A minibinder against a cyanobacterial FkbM methyltransferase domain

The target, a methyltransferase FkbM domain-containing protein from Cyanophyceae (possibly just one domain of it): MPLTRIVPQGISYPYDIKRIAKNRKIKTIFDVGANIGQTSRFLNWHFPQAEIFAFEPINETFKTLQKNTHYLNKIQCFHSALGSHESEKLIYIREDSELNTLIEPSELPSNFKKTETVKITTIDTIAKKHQLTSIDILKMDVQGYELEVIYGAEFYVKNNLINFIYAEIDFDEHNKECQDFGELNKFLVKNNFKFSGFYEVFRWGENKRYFGFCNALFVNCNL

The starting binder, 65 residues long: DYVEEVRELLEEGMVELAFFVLEMKMEKIYKNFDDEKFKEGIELMREVAEKGDEELREVLKDKLR

Co-folded model of the target and the binder:
């Protein structure tokens, strides 16, 4: 029995990607917002031959990412954010907070830990520098910056060189710390992608009664 | 314990279900950096591959290097 029948559709996005890709090999993965490397390790487990480009802009987190992935020769770590253009941005890091969020520049939060300047580059810059013929999986968890990341991939998006996009989303247009699904879907449909499914649903409240956020998979129509 | 659950499925000859259960547990274990439990999972996955068919062994070939 083929393993793709054992793992039901809609349960595991790596297995659904393998089904959709059929005979196409997954060679290049971008893990944008890699944090301490949990997703890069997960993707390395599912795609052990794929080159993984892991991006984390925060210095302390980046050091942990490197420590957690150094023995995996398929993972390259980049001390940078991805966005729409080359730049630098000052961020405010909260003490005792596990949430990564942009702090209004005119005010320091009460739990302020420090400021940090982060480098921003683009998908186009990195992918061209490494002579990538495609990006098979673009995984994004950048707390509302997902469209900015995609805007920096003008060449790769325009030429249909990104095969799968997997992004954390919610449906609360007032929550600027999570990418709105409607906005993301509208843009990607105009750029030759189709929505494929939701994965990794987080629920909250009494008996997990409320939807919080999840991840959305988009597939390039040229597959 | 997921180890016991997987071994019971293997003893019953339910190799493909054992693989599914183990894979779903190992995904979480690996994401959470629980390396001790992950090593146990790897050893169980070798047993799954030994008892599985050629397709299962081919899928696991690169994972178990």
């Amino acid at each position: 029995m083929p393993l793709t029948r054992i793992v039901p559709q809609g349960i595991s996005y790596p297995y659904d990607i393998k089904r959709i890709a059929k005979n196409r090999k997954i060679k290049t993965i971008f893990d944008v917002g890699a944090n301490i490397g949990q997703t890069s390790r997960f993707l390395n487990w599912h795609f052990p031959q794929a080159e993984i480009f892991a991006f984390e802009p925060i210095n302390e987190t980046f050091k942990t990412l490197q420590k957690n992935t150094h023995y995996l020769n398929k993972i390259q770590c980049f001390h940078s954010a991805l966005g729409s253009h080359e730049s630098e941005k000052l961020i405010y890091i909260r003490e005792d907070s596990e949430l990564n969020t942009l702090i209004e520049p005119s005010e320091l939060p009460s739990n302020f830990k420090k400021t940090e300047t982060v480098k921003i580059t683009t998908i186009d810059t990195i992918a061209k520098k490494h002579q990538l013929t495609s990006i098979d999986i673009l995984k994004m968890d950048v707390q509302g910056y997902e469209l900015e990341v995609i805007y920096g991939a003008e060449f790769y998006v325009k030429n249909n060189l990104i095969n799968f996009i997997y992004a954390e989303i919610d449906f609360d247009e007032h929550n600027k710390e999570c990418q709105d699904f409607g906005e993301l879907n509208k843009f990607l449909v105009k750029n030759n992608f189709k929505f494929s499914g939701f994965y990794e649903v987080f629920r909250w409240g009494e008996n997990k009664r409320y939807f919080g956020f999840c991840n959305a998979l988009f597939v390039n129509c040229n597959l | 314990d997921y180890v016991e659950e997987v071994r019971e499925l293997l003893e019953e000859g339910m190799v493909e279900l054992a693989f599914f259960v183990l894979e779903m547990k190992m995904e979480k274990i690996y994401k959470n950096f629980d390396d001790e439990k992950f090593k146990e999972g790897i050893e169980l996955m070798r047993e799954v591959a030994e008892k599985g068919d050629e397709e299962l062994r081919e899928v696991l070939k690169d994972k178990l290097r």

The site has two main parts. The target's N-terminal stretch offers the nonpolar P2, L3, I6, V7 and P8, with Y15 nearby. Beside it, a helix carrying Q38, R41, F42 and W45 presents aromatic rings and a positive charge. The binder lays helix 2 across both, while helix 3 meets R41 and W45 and helix 4 reaches P2, L3 and W45. All the structures and binding outcomes here come from computation, and none has been measured.

Each step alters the working design, meaning the best one so far. Substituted residues always belong to the binder, and the partners they touch belong to the target.

Step 1 combines F33E and L64A. F33, in the loop after helix 2, nestles among the target's I36, G37, Q38, R41 and N68, and L64 on helix 4 leans on W45. The pair is predicted to be strongly deleterious, with no reliable binding mode. Putting a charge where a ring was tucked in, while trimming a contact with W45, probably gives up too much nonpolar surface.

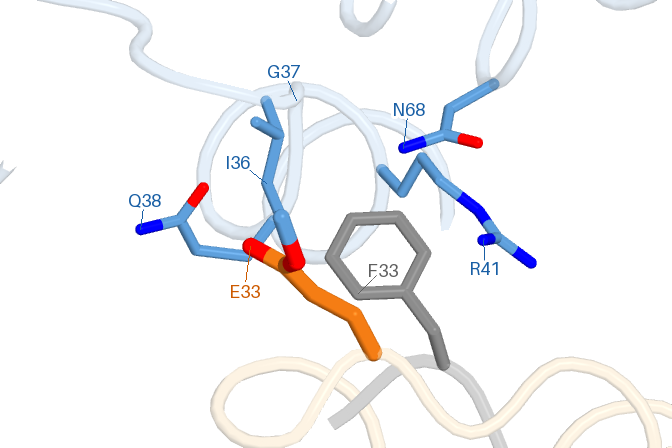
F33E beside target I36, G37, Q38, R41 and N68, with the old side chain in gray, the new one in orange and the target's residues in blue. Throughout, dashed lines are the polar contacts of just the one model drawn; the text goes by what most predictions agree on, which may be fewer bonds.

Step 2 makes Y30V and K31Y at the end of helix 2. Y30 lies against the target's F42 and W45, and K31 forms a salt bridge with E200. The change is predicted to be strongly beneficial and becomes the working design. V30 fits against R41 and W45, while Y31 gives up the salt bridge to cover Q38 and T39. Elsewhere, binder E16 and E55 pair with target R5, and binder E27 hydrogen-bonds to target S12. Moving the bulky ring along by one position may let the whole helix seat better, though neither substitution is tested alone.

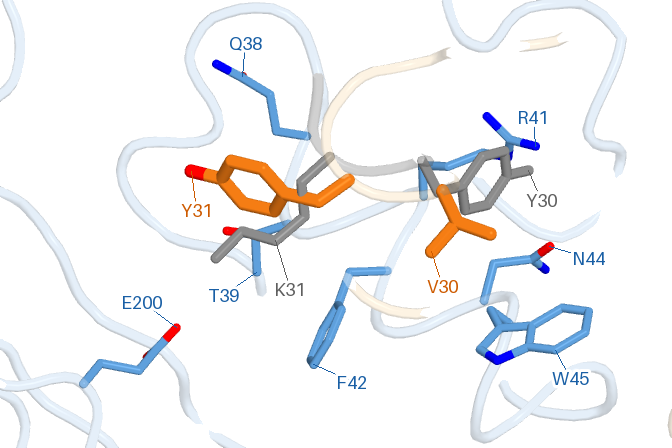
Y30V and K31Y with target Q38, T39, R41, F42, W45 and E200.

Step 3 tries F19L and F33L. F19 on helix 2 touches the target's L3 and I6, and F33 now rests on G37, Q38, R41 and N68. The predicted effect is neutral, so the working design stays. L19 keeps the same partners, and L33 lies against I36, Q38 and R41. Both spots seem able to accept an aliphatic side chain in place of a ring.

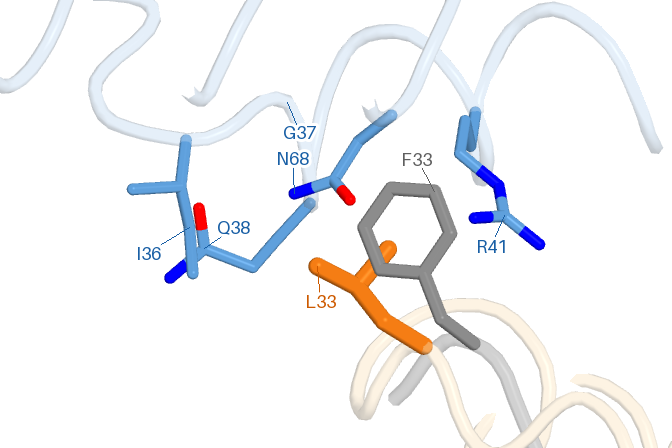
F33L among target I36, G37, Q38, R41 and N68.

In step 4 the substitutions are M45Y and E55R. M45 on helix 3 only grazes the target's W45, and E55 on helix 4 touches P2 and pairs with R5. Together they are predicted to be strongly deleterious. Y45 does reach W45, but binder I42 loses its contact with that ring. R55 hardly meets P2, and both salt bridges to R5 disappear, including the one from binder E16. Charge reversal beside R5 is a plausible cause, as is crowding at W45.

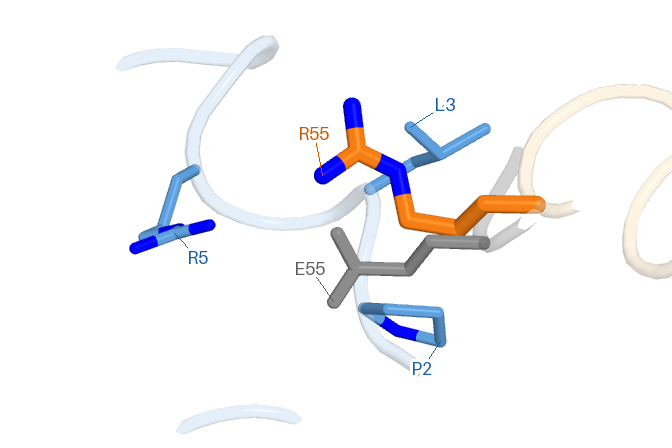
E55R near target P2, L3 and R5.

Step 5 brings E16I, E23V and K63E. On helix 2, E16 pairs with the target's R5 and touches I6, and E23 hydrogen-bonds to Y15. K63 on helix 4 lies on W45, close to the like charge of K18. This set is predicted to be deleterious. E63 gains a salt bridge with K18 and hydrogen bonds to Y15, H46 and the W45 backbone, but I16 and V23 scarcely reach the target. Losing the polar anchors on helix 2 may outweigh those gains.

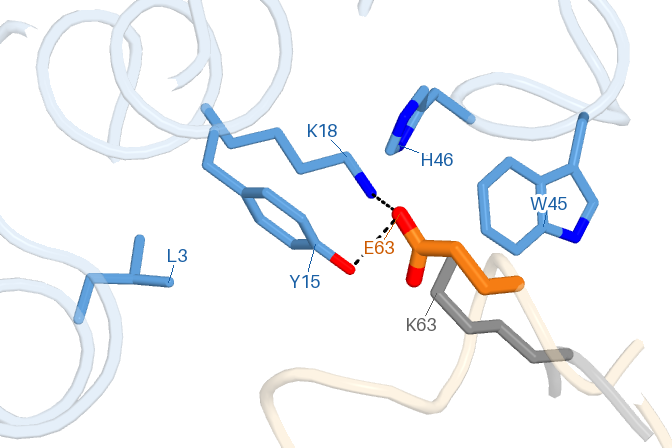
K63E with target L3, Y15, K18, W45 and H46.

Step 6 pairs E16I with F38N, replacing the acid that meets the target's R5 and a helix 3 ring that rests on W45. The prediction is strongly deleterious, and the binder finds no dependable placement. Isoleucine cannot form the salt bridge, and asparagine offers little nonpolar surface to a tryptophan, so both parts of the site are probably affected.

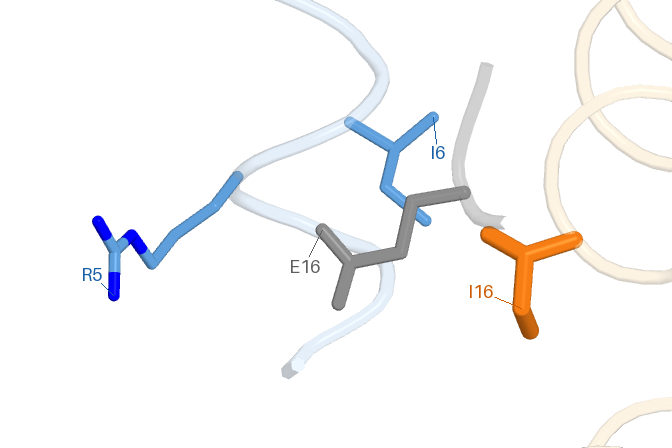
E16I next to target R5 and I6.

Step 7 introduces E23I, E27L and F38Y. E23 bonds to the target's Y15, E27 on the same helix bonds to S12 and H46 while touching F42, and F38 contacts W45. These are predicted to be strongly deleterious, again leaving the complex poorly defined. Nonpolar replacements would strand the glutamates' hydrogen-bond partners, although the added hydroxyl at 38 could also contribute.

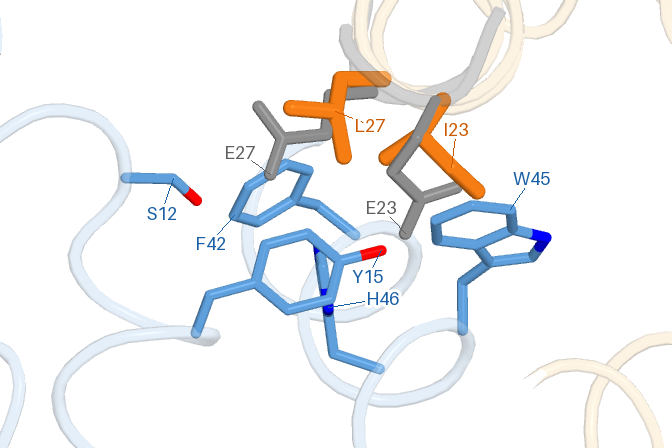
E27L and E23I facing target S12, Y15, F42, W45 and H46.

Step 8 makes F20M and F38K. F20 on helix 2 covers the target's V7, P8 and I11, and F38 sits on W45. The model predicts a deleterious effect. M20 touches I6 instead, and K38 still reaches W45 but brings its charge close to R41. Binder V30 also loses contact with R41, so repulsion there may be part of the cost.

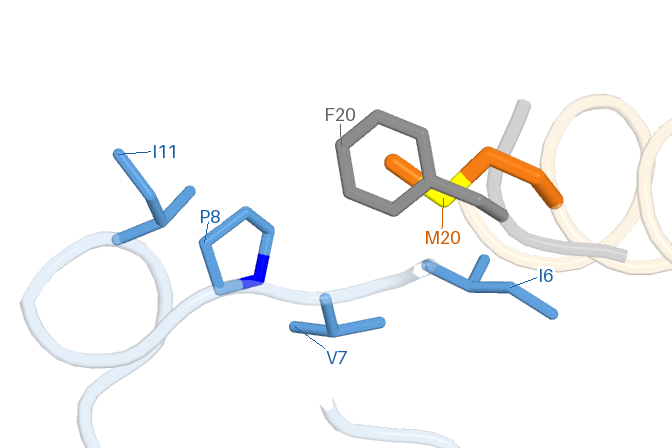
F20M with target I6, V7, P8 and I11.

Step 9 tests F20V and K63Q, changing the ring over the target's V7, P8 and I11 and the lysine near W45 and K18. The result is predicted to be neutral and is not carried forward. V20 contacts I6, while Q63 touches W45 and P48 and hydrogen-bonds to the W45 backbone. Either the ring at 20 is dispensable, or its loss is offset by removing the positive charge near K18.

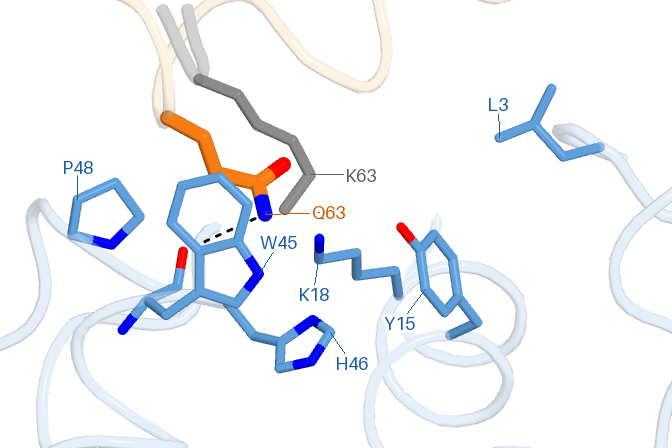
K63Q with target Y15, K18, W45, H46 and P48.

Step 10 combines E23S and F33M. E23 bonds to and lies against the target's Y15, and F33 occupies the patch formed by G37, Q38, R41 and N68. This combination is predicted to be deleterious. Yet S23 keeps the hydrogen bond and M33 keeps the same neighbors, so the contacts offer no clear explanation.

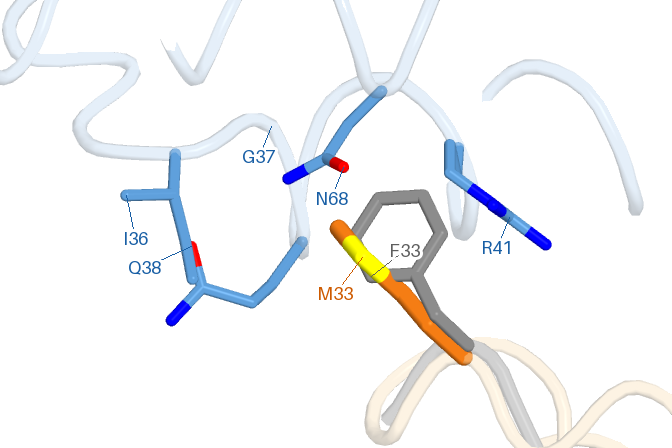
F33M against target I36, G37, Q38, R41 and N68.

Step 11 applies E16L and F38N, where the old residues meet the target's R5 and I6, and W45, respectively. A strongly deleterious effect is predicted. L16 finds nonpolar company in P2 and I6 but cannot pair with R5, and N38 leaves W45 and only brushes R41. As in step 6, the likely cost is the salt bridge, the aromatic contact or both.

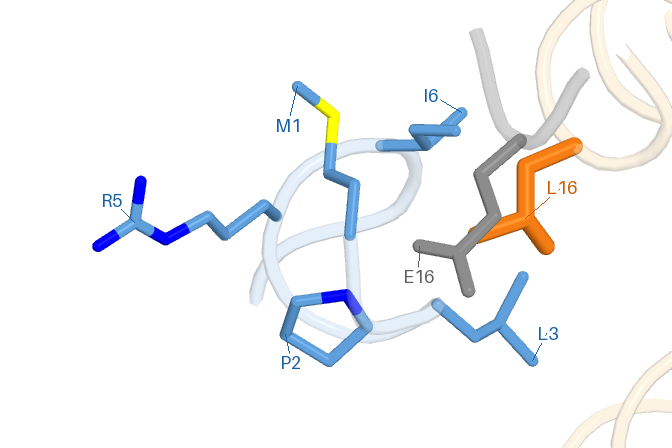
E16L near target M1, P2, L3, R5 and I6.

Step 12 makes F19P, V30Y and F38L. F19 touches the target's L3 and I6, V30 touches R41 and W45, and F38 also touches W45. The trio is predicted to be strongly deleterious, and no credible complex emerges. Proline probably disrupts helix 2, since it lacks the backbone NH a helix needs, so this says little about the other two substitutions.

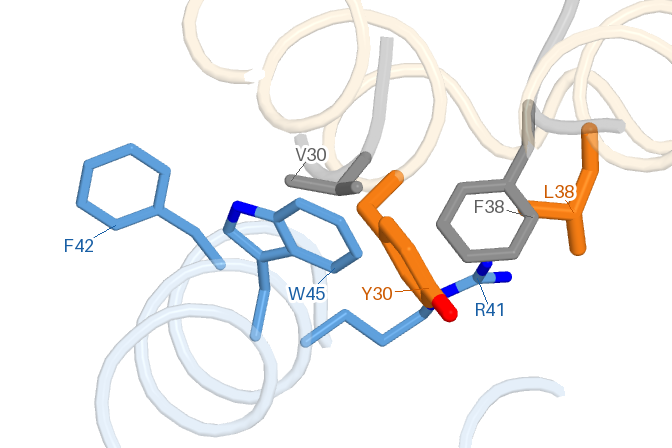
V30Y and F38L beside target R41, F42 and W45.

Step 13 joins F20V, V30I and V59R. F20 covers the target's V7, P8 and I11, V30 meets R41 and W45, and V59 on helix 4 touches P2 and L3. Here the predicted outcome is strongly deleterious. V20 contacts I6 and V7, I30 keeps the valine's partners, and R59 retains only L3, while binder E16 loses its salt bridge to target R5. Since F20V was tolerated in step 9, suspicion falls on the long, charged arginine at a nonpolar patch or the extra bulk at 30.

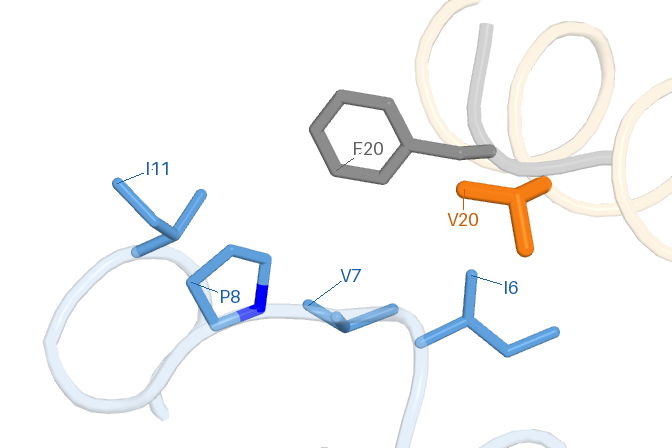
F20V with target I6, V7, P8 and I11.

Step 14 tries E16A and D53M. E16 is the partner of the target's R5 and I6, whereas D53, in the loop before helix 4, has no lasting contact with the target. The substitutions are predicted to be strongly deleterious, with no well-defined docking. Loss of the salt bridge is the simplest reading, though D53 could matter to the binder's own fold.

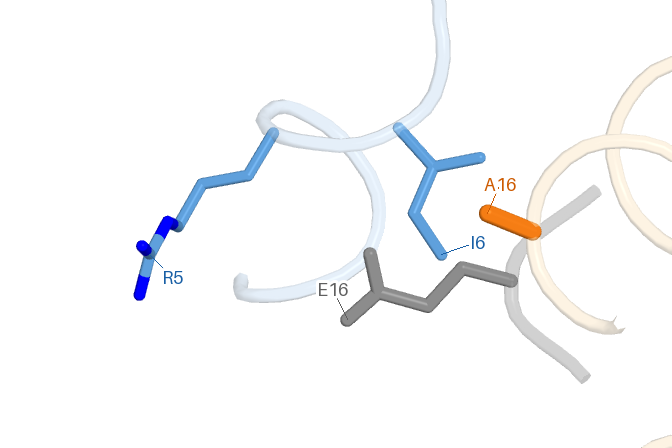
E16A beside target R5 and I6.

Step 15 makes F33L, V59A and K63Y. F33 rests on the target's G37, Q38, R41 and N68, V59 touches P2 and L3, and K63 lies on W45 near K18. The set is predicted to be beneficial and becomes the working design. L33 contacts I36, Q38, R41 and N68. Y63 spans L3 and W45 and hydrogen-bonds to Y15, while A59 stays on L3 and binder L60 joins it. F33L was part of a neutral step earlier, so the gain plausibly comes from helix 4, where alanine may make room for a tyrosine that links both parts of the site.

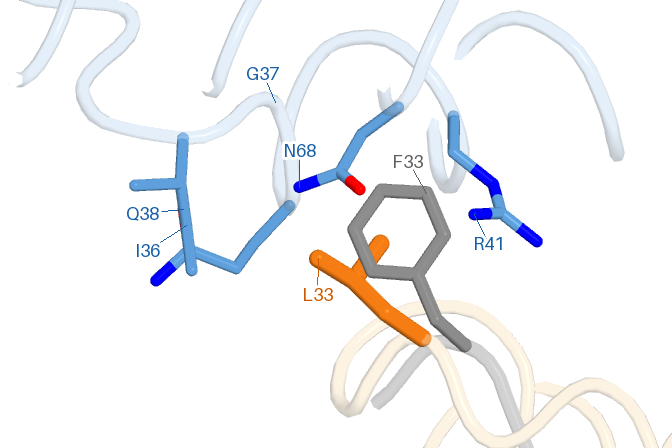
F33L surrounded by target I36, G37, Q38, R41 and N68.

Step 16 introduces L33M, I42M and L56I. L33 sits among the target's I36, Q38, R41 and N68, I42 on helix 3 touches W45, and L56 on helix 4 skims L3 and I6. They are predicted to be strongly deleterious. M33 keeps the leucine's partners and adds G37, and M42 stays on W45, but I56 drifts out of contact. Binder L60 and Y63 lose target L3, and binder E23 loses a hydrogen bond to W45. Helix 4 may have shifted, though methionine at 33 also featured in deleterious step 10.

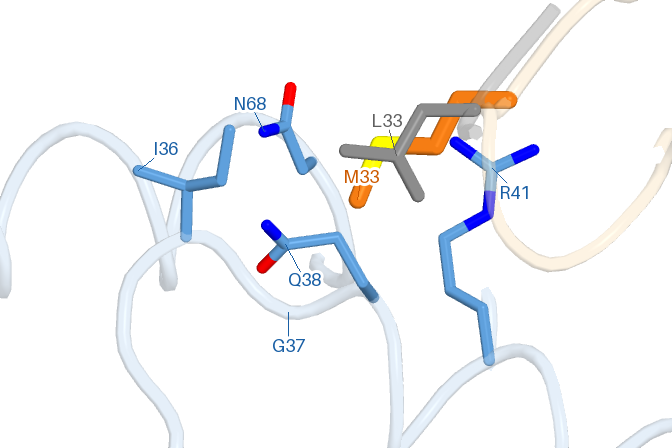
L33M with target I36, G37, Q38, R41 and N68.

The best design overall comes from step 15 and carries Y30V, K31Y, F33L, V59A and K63Y. It has a confidently modelled interface and is predicted to be a large improvement on the start.

Its sequence is: DYVEEVRELLEEGMVELAFFVLEMKMEKIVYNLDDEKFKEGIELMREVAEKGDEELREALKDYLR

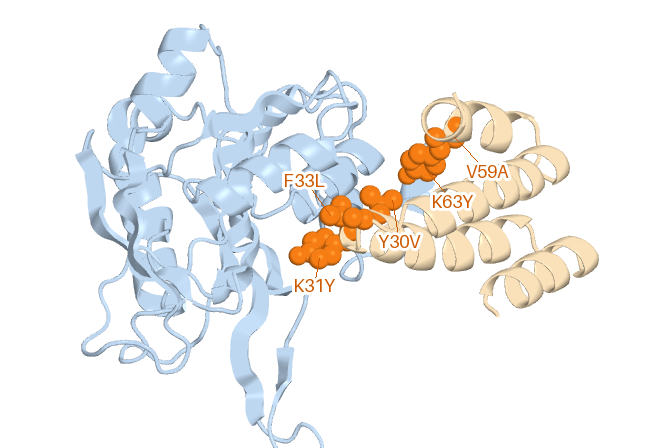
The whole final complex, with the target in pale blue, the binder in pale orange and the side chains that differ from the start as orange spheres.

The predictions favor a binder that surrounds the target's W45 with largely nonpolar side chains, here M26, V30, F38, I42 and Y63. They favor valine at 30 together with tyrosine at 31 over the target's Q38, T39 and F42, and leucine or phenylalanine at 33. The target's L3, I6, V7 and P8 suit nonpolar cover from binder positions 19, 20, 24, 59 and 60, with alanine at 59 accompanying a tyrosine at 63 that reaches L3, Y15 and W45.

The favored polar contacts come from binder acids: E16 with target R5, E23 with Y15 and W45, E27 with S12 and H46, and D35 with R41. Every step that replaced E16, E23, E27 or F38 is predicted to be deleterious, although each changed other residues too. With the same caveat, the predictions argue against new positive charges near the target's R5, L3 or R41, glutamate or methionine at binder position 33, and proline within helix 2.